Interviewer: The binder covers a helical surface on the target, an ATPase from Microbulbifer. It is a minibinder of 89 residues.

The target sequence is: MRTETLQDIIARTRNFHQQLQQRLKESGDASGDTRAALLLDYLCQFEQSLAELVTAIERGADGAALNTWCYEYLNKHPIDHLDADEVLPADAGPDRIMEMVMAYHNEVIGLYRFLHRRMETESSRELMANLKTLEEQQAMQMMQAANRLQDA

The starting binder is: QILTPEQQKEIKEVLKKVIKKLRELGIIKKPEYINYFNTQVLISGYNINFINKKDGIFTFYLTERKKGKVTYYQLKYNSKTDKLEVKKL

Backbone model:
């Protein structure tokens, strides 16, 4: 799929959260470690909710913002790394799982931050800022909740 | 940009007002539990998230999951007038 507009970016990141959700489910189903399985189940549900929130922001966004061209900016910040095709190792412990998941979220946050700085209209800047804020707050919430699960 | 503890406290207080108004409008029902976590509220089948504050207007998104279907709302609370605008998306 070719990424040309901000709406395409949003669809790409929503798909990424859905892919990550599926990978987390597969790893959780394969895990023999009870604590890792609980963490993976939590992260799976979290990614599902995040994809839904991204959809909400998209539906509330101004059409002019969604149609804003962004292709040239992506040459300087490639999004090919927003692909959850990498299989999470079935034998990964909780710390490794969190490290990998947080790295992916930081990539998404970085993309929105980069685009926010390049947008020329107030509506396109606001859209990117809203998505960036969502991802930042959700990543923080996810890490805090995951830490509580591991301490239990 | 990460919200400060003071900003999070302000948003939490606004969320309490928003939830009360949503109940008065019949959009959400009386919850058994309300879980405030940072700038998010989780109620059975509902998820309310803060997005931004601009000119005294707080914008939230509400997702409602019922029987596998998700309904989306944009919520705008005006702190100067104490009015909530609800837009189904």
């Amino acid at each position: 799929m070719r990424t040309e507009t901000l709406q395409d970016i949003i669809a790409r990141t929503r798909n990424f959260h859905q892919q990550l959700q599926q990978r987390l489910k597969e790893s959780g189903d394969a895990s023999g470690d009870t604590r890792a399985a609980l963490l993976l189940d939590y992260l799976c549900q979290f990614e599902q909710s995040l994809a839904e929130l991204v959809t909400a922001i998209e539906r509330g966004a101004d059409g002019a913002a969604l149609n804003t061209w962004c292709y040239e900016y992506l040459n300087k910040h490639p999004i090919d790394h927003l692909d959850a095709d990498e299989v999470l190792p079935a034998d990964a412990g909780p710390d490794r799982i969190m490290e990998m998941v947080m790295a992916y979220h930081n990539e998404v946050i970085g993309l929105y931050r980069f685009l926010h700085r390049r947008m020329e209209t107030e509506s396109s800047r606001e859209l990117m800022a809203n998505l960036k804020t969502l991802e930042e707050q959700q990543a923080m919430q996810m890490m805090q909740a995951a830490n509580r699960l591991q301490d239990a | 940009q990460i919200l400060t503890p003071e900003q999070q406290k302000e948003i939490k207080e606004v969320l309490k007002k928003v939830i009360k108004k949503l109940r008065e409008l019949g959009i959400i029902k009386k919850p058994e539990y309300i879980n405030y976590f940072n700038t998010q509220v989780l109620i059975s089948g509902y998820n309310i998230n803060f997005i931004n504050k601009k000119d005294g207007i707080f914008t939230f998104y509400l997702t409602e999951r019922k029987k596998g279907k998700v309904t989306y709302y944009q919520l705008k609370y005006n702190s100067k007038t104490d009015k909530l605008e609800v837009k189904k998306l």

How do they meet?

Designer: The binder lays its strands and nearby loops across two stretches of the target, roughly E52 to G60 and E122 to R148. All structures and binding effects here come from computer models and their evaluation, with nothing measured. Each round mutates the reference, meaning the best design so far.

Interviewer: What does F37W/Y72R do to the starting binder?

Designer: It is predicted to weaken binding greatly. The binder's loop residue F37 originally rests against target Q141, Q144 and R148, and its Y72, in strand 4, against target E52, T55, A56 and R59. The variant has no reliable placement. Tryptophan may be too bulky, or arginine may be repelled by the target's R59.

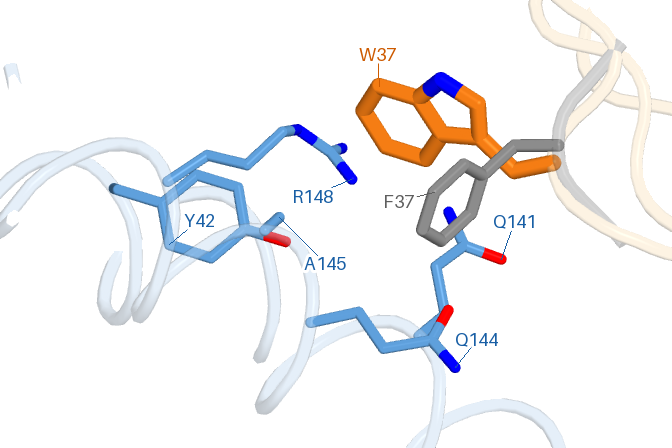
F37W overlaid on the earlier pose near target Q141, Q144 and R148, with the old side chain gray, the new one orange and target residues blue. These views use one predicted model apiece and draw its polar contacts as dashes; the text follows the consensus of the predictions, so the two can differ.

Interviewer: And I2L/F37N?

Designer: That is a better predicted binder, and it becomes the reference. In the binder's N-terminal loop, I2 only grazes target E136, whereas L2 settles against target M140, a natural hydrophobic partner. N37 gives up the ring's contacts and just brushes target Q141. Either mutation could be responsible, but the ring appears dispensable.

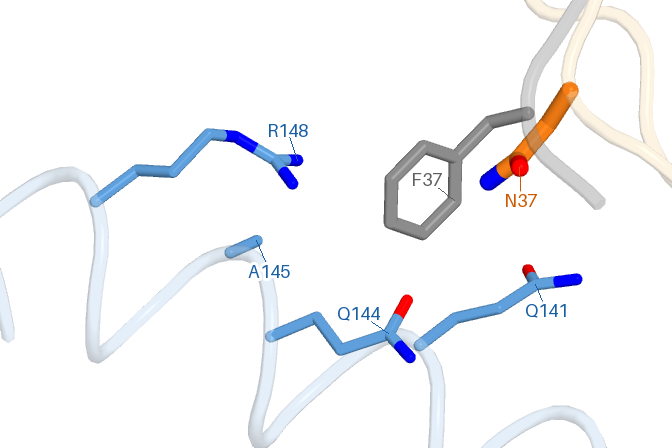
F37N beside target Q141, Q144 and R148.

Interviewer: What about L2I/R65E?

Designer: The model finds it far less likely to bind, and cannot place it with confidence. Binder L2 had been touching target M140, and R65, in strand 3, formed a salt bridge with target E52. Since the starting design tolerates I2, I suspect the charge reversal, which would put two acids together.

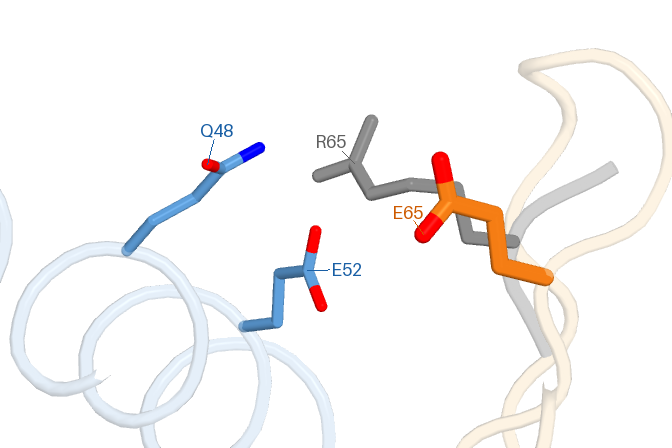
R65E with target Q48 and E52.

Interviewer: How does L3Y/Y72S fare?

Designer: It gives a predicted gain and is carried forward. Binder Y3 hydrogen-bonds to target Q137, which leucine could only lean on. S72 keeps just target A56 from the old tyrosine's contacts. Meanwhile binder L2 reaches Q137, the backbone of binder F50 hydrogen-bonds to it, and binder I51 meets target L134. Better seating around Q137 may outweigh the lost ring.

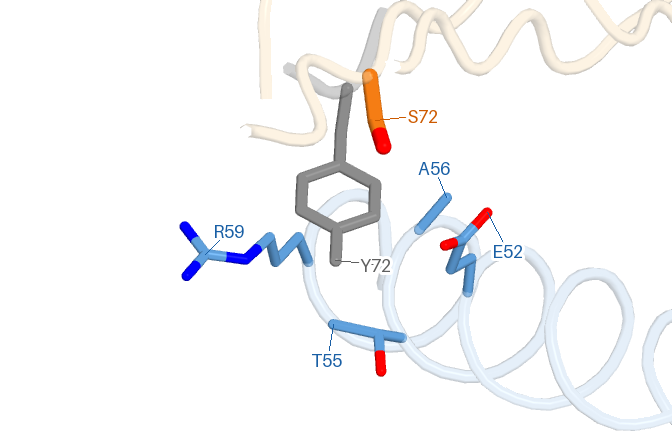
Y72S facing target E52, T55, A56 and R59.

Interviewer: What happens with L2Q/R65A/V70N?

Designer: There is a large predicted loss, with no dependable pose. In the reference, binder L2 lies against target E136, Q137 and M140, R65 engages target Q48 and E52, and V70 also touches E52. Making two hydrophobic residues polar and removing a salt bridge could each do harm.

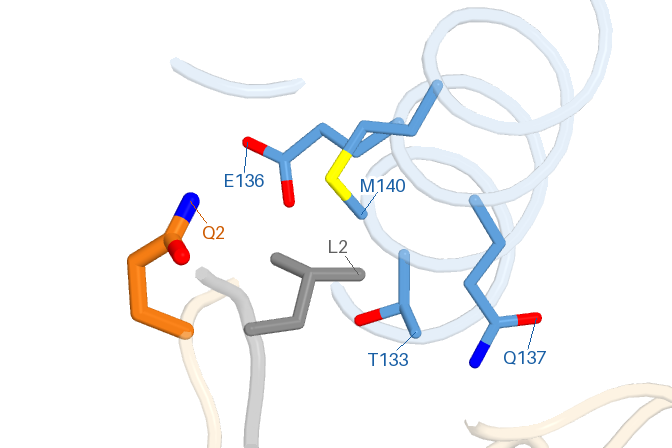
L2Q near target E136, Q137 and M140.

Interviewer: And T39Q/F50I?

Designer: The predicted effect is strongly negative. Binder T39, in a loop, skims target Q137 and Q141, while Q39 makes no lasting contact. In strand 2, I50 retains the backbone hydrogen bond to Q137, and neighbouring I51 even gains target I57. These contacts don't explain so large a drop.

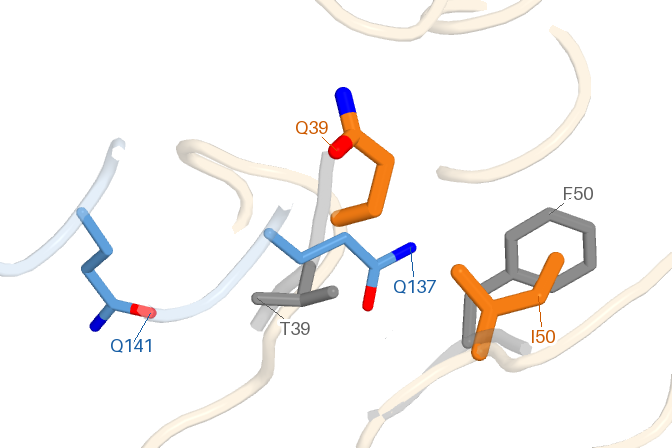
F50I and T39Q with target Q137 and Q141.

Interviewer: Where does L2M/F50Y/K54V land?

Designer: Predicted binding is essentially unchanged, so the reference stays. Binder M2 touches target M140 but not E136 or Q137, Y50 preserves the backbone bond, and V54 loses lysine's salt bridge to target E122. That bridge seems expendable here, unless another mutation compensates.

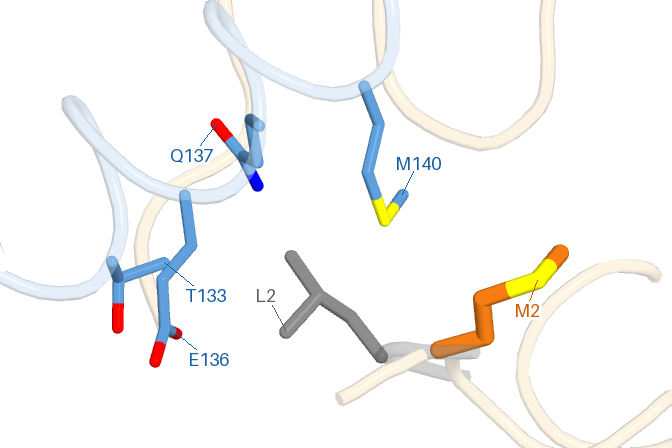
L2M beside target E136, Q137 and M140.

Interviewer: What comes of N49Q/T63L?

Designer: The pair is predicted to strengthen binding and makes the new reference. In binder strand 2, the longer Q49 keeps asparagine's contact with target L53 and hydrogen bond to Q138, and adds a bond to Q137. In strand 3, L63 sits against target E52 and L53, which threonine hardly reached. Extra reach plausibly helps at both positions, although binder R65 loses its packing with target Q48, and S72 with target A56.

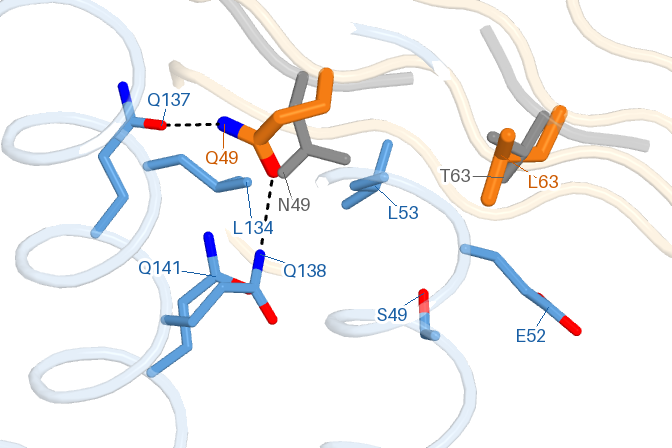
N49Q and T63L among target E52, L53, Q137 and Q138.

Interviewer: What about Y61W/R65I?

Designer: It is a much poorer predicted binder, with no trustworthy pose. Binder Y61, in strand 3, had covered target A56 and I57, where tryptophan may not fit. Isoleucine also cannot replace R65's salt bridge to target E52.

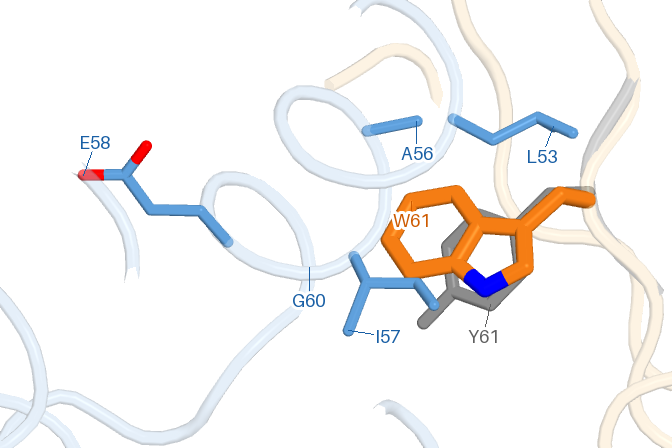
Y61W overlaid on the earlier pose, near target L53, A56 and I57.

Interviewer: And N37D/L63F/L89M?

Designer: Predicted binding weakens sharply, and the placement becomes uncertain. Beforehand, binder N37 touches target Q141, L63 touches target E52 and L53, and the C-terminal L89 touches target A56 and R59. A rigid ring at 63 might crowd the helix, but the new charge or the methionine could also be responsible.

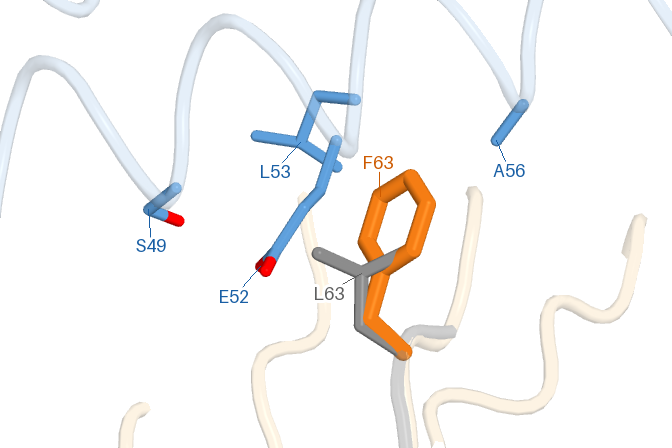
L63F overlaid on the earlier pose, beside target E52 and L53.

Interviewer: How about Y3L/L89M?

Designer: That brings a large predicted loss. Binder L3 cannot hydrogen-bond to target Q137 and scarcely reaches it, and binder L2 and the F50 backbone lose Q137 too. M89 holds target R59 but lets go of A56, and binder Q49 picks up target L134. The tyrosine may help organize its neighbours around Q137.

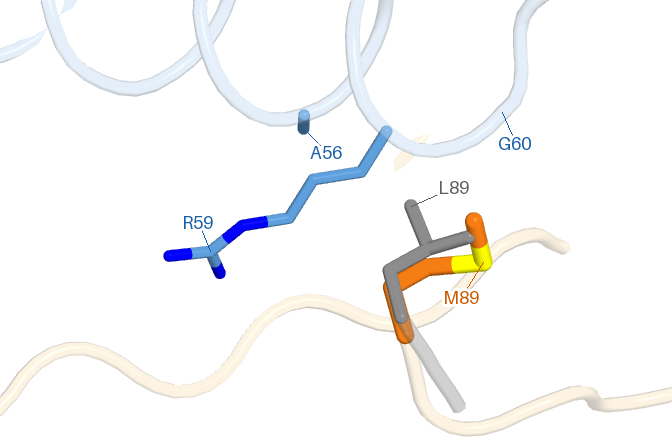
L89M with target A56, R59 and G60.

Interviewer: What does F50S/Q74L do?

Designer: By the model, it is less likely to bind. Binder S50 still makes the backbone bond to target Q137, and L74, in strand 4, loses only a faint contact with target G60. So little changes that the cause is unclear, though the ring at 50 might support the binder's own structure.

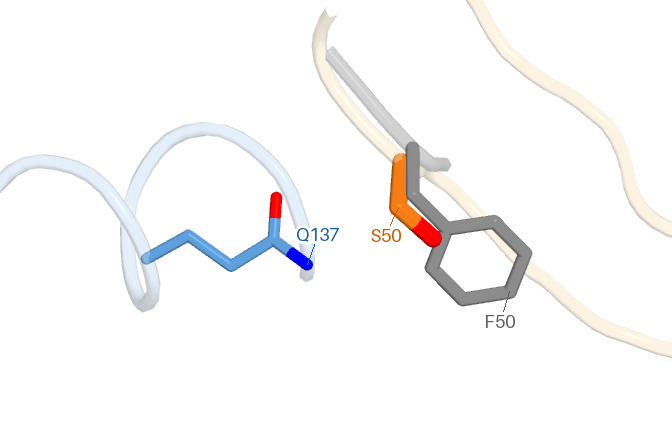
F50S beside target Q137.

Interviewer: And L2M/N47L/K67D?

Designer: The predicted effect is positive, and this becomes the reference. Binder M2 keeps leucine's contacts with target E136, Q137 and M140 and extends to T133. In strand 2, L47 trades a hydrogen bond with target S49 for hydrophobic contact with target L53, while binder R65 now bonds to S49. Loop position 67 stays off the target either way. L2M also appeared in the unchanged variant, so its value may depend on context, or the gain may come from the other mutations.

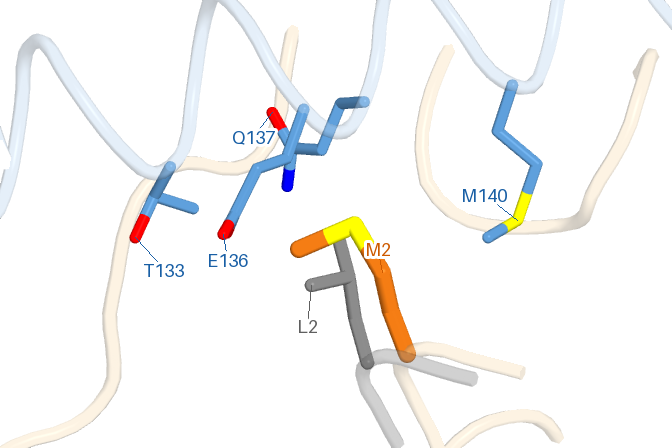
L2M with target T133, E136, Q137 and M140.

Interviewer: What is the result of Y3H/Y61S?

Designer: It is far less likely to bind, according to the model, which finds no convincing pose. Binder Y3 had bonded to target Q137, and Y61 had covered target A56 and I57. Histidine is shorter than tyrosine, and serine would probably leave that hydrophobic patch bare.

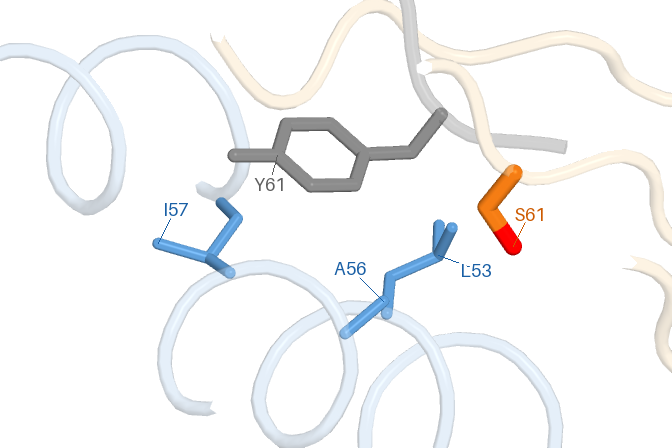
Y61S near target L53, A56 and I57.

Interviewer: And Y3F/Q40I/L63T?

Designer: This is a far poorer predicted binder. Binder F3 touches target Q137 but lacks the hydroxyl to bond with it, and binder Q49 and F50 lose their bonds to it too. I40, in strand 1, remains marginal like the glutamine, and T63 still touches target E52 and L53. Small gains at target Q48 and A56 accompany this, but I suspect the lost hydrogen bonds matter more.

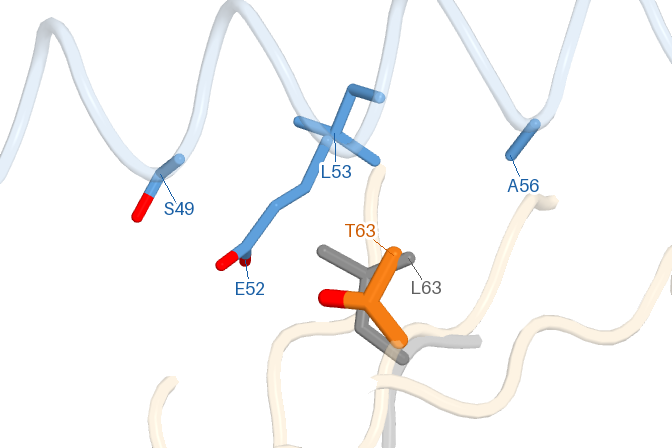
L63T facing target E52, L53 and A56.

Interviewer: What about Y3H/L89T?

Designer: Binding is predicted to weaken a great deal. Binder H3 does hydrogen-bond to target Q137, yet the F50 backbone bond disappears and binder M2 leaves target T133 and Q137. T89 shifts from target A56 and R59 to R59 and G60, while binder S72 regains A56. A hydrogen bond from position 3 may not be enough by itself.

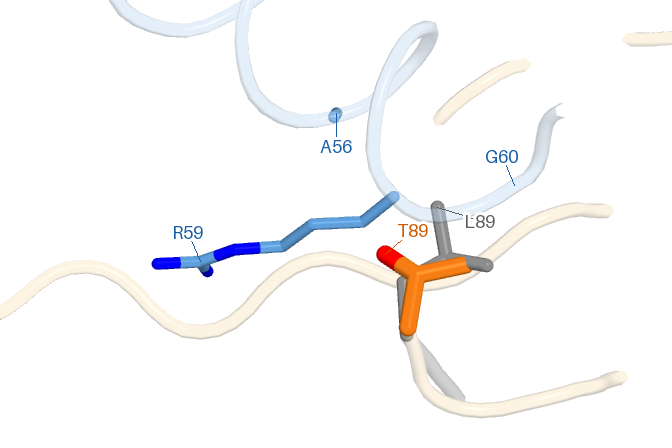
L89T beside target A56, R59 and G60.

Interviewer: How does Y3E/V70F turn out?

Designer: The predicted loss is large. Binder E3 keeps a hydrogen bond to target Q137, but M2 again loses target T133 and Q137. In strand 4, F70 adds target Q48 to valine's contact with E52, while binder R65 loses its bond to target S49. Tyrosine's size may matter alongside its hydroxyl, and the new ring may disturb R65.

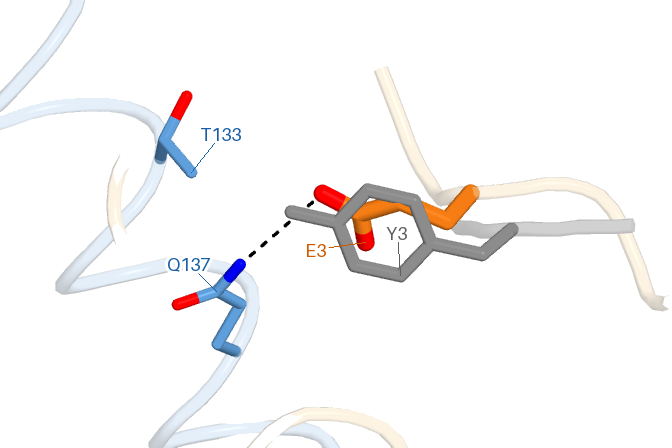
Y3E with target T133 and Q137.

Interviewer: And I51K/K54F/R65Q?

Designer: The predicted effect is heavily negative, and no pose is reliable. Binder I51 had nestled against target N130 and L134, where lysine would press a charge onto a partly hydrophobic surface. The other mutations remove the partners of target E122 and E52 in salt bridges, so the blame cannot be assigned.

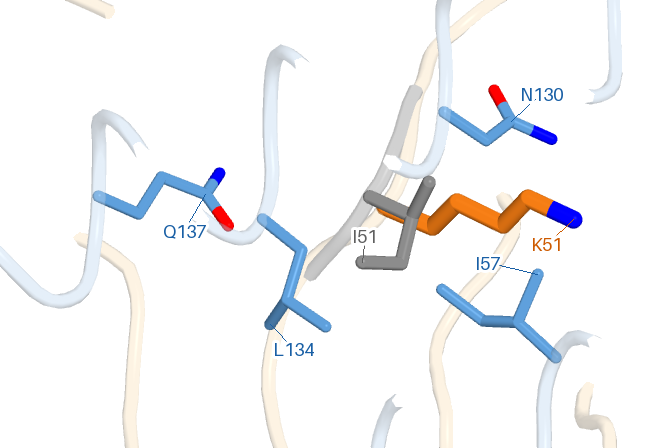
I51K overlaid on the earlier pose, near target I57, N130 and L134.

Interviewer: Which design is best overall?

Designer: The reference from the L2M/N47L/K67D round. Relative to the start, it carries I2M/L3Y/F37N/N47L/N49Q/T63L/K67D/Y72S. It is a far better predicted binder, and its modelled interface is confident.

Its sequence is: QMYTPEQQKEIKEVLKKVIKKLRELGIIKKPEYINYNNTQVLISGYLIQFINKKDGIFTFYLLERKDGKVTSYQLKYNSKTDKLEVKKL

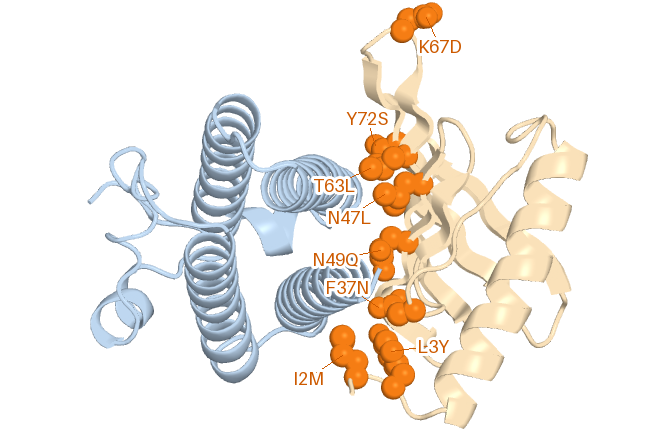
The final complex, with the target pale blue, the binder pale orange and side chains that differ from the start as orange spheres.

Interviewer: So what does this target want from a binder?

Designer: The predictions favor hydrogen bonds around target Q137, supplied by binder Y3, Q49 and the F50 backbone, with a hydrophobic residue at binder position 2 reaching target M140. They also favor hydrophobic cover, with binder L47 and L63 on target L53, Y61 on A56 and I57, I51 on L134, and L89 on A56 and R59. Binder R65 supplies a positive charge for target E52, while small polar residues suffice at binder positions 37 and 72.

The predictions discourage replacing binder Y3 or R65, since every such variant fares much worse. They also argue against losing the ring at binder position 50, enlarging 61, 63 or 70, or putting a charge at 51. Every round combines mutations, so these preferences are inferences from patterns, with no single mutation isolated.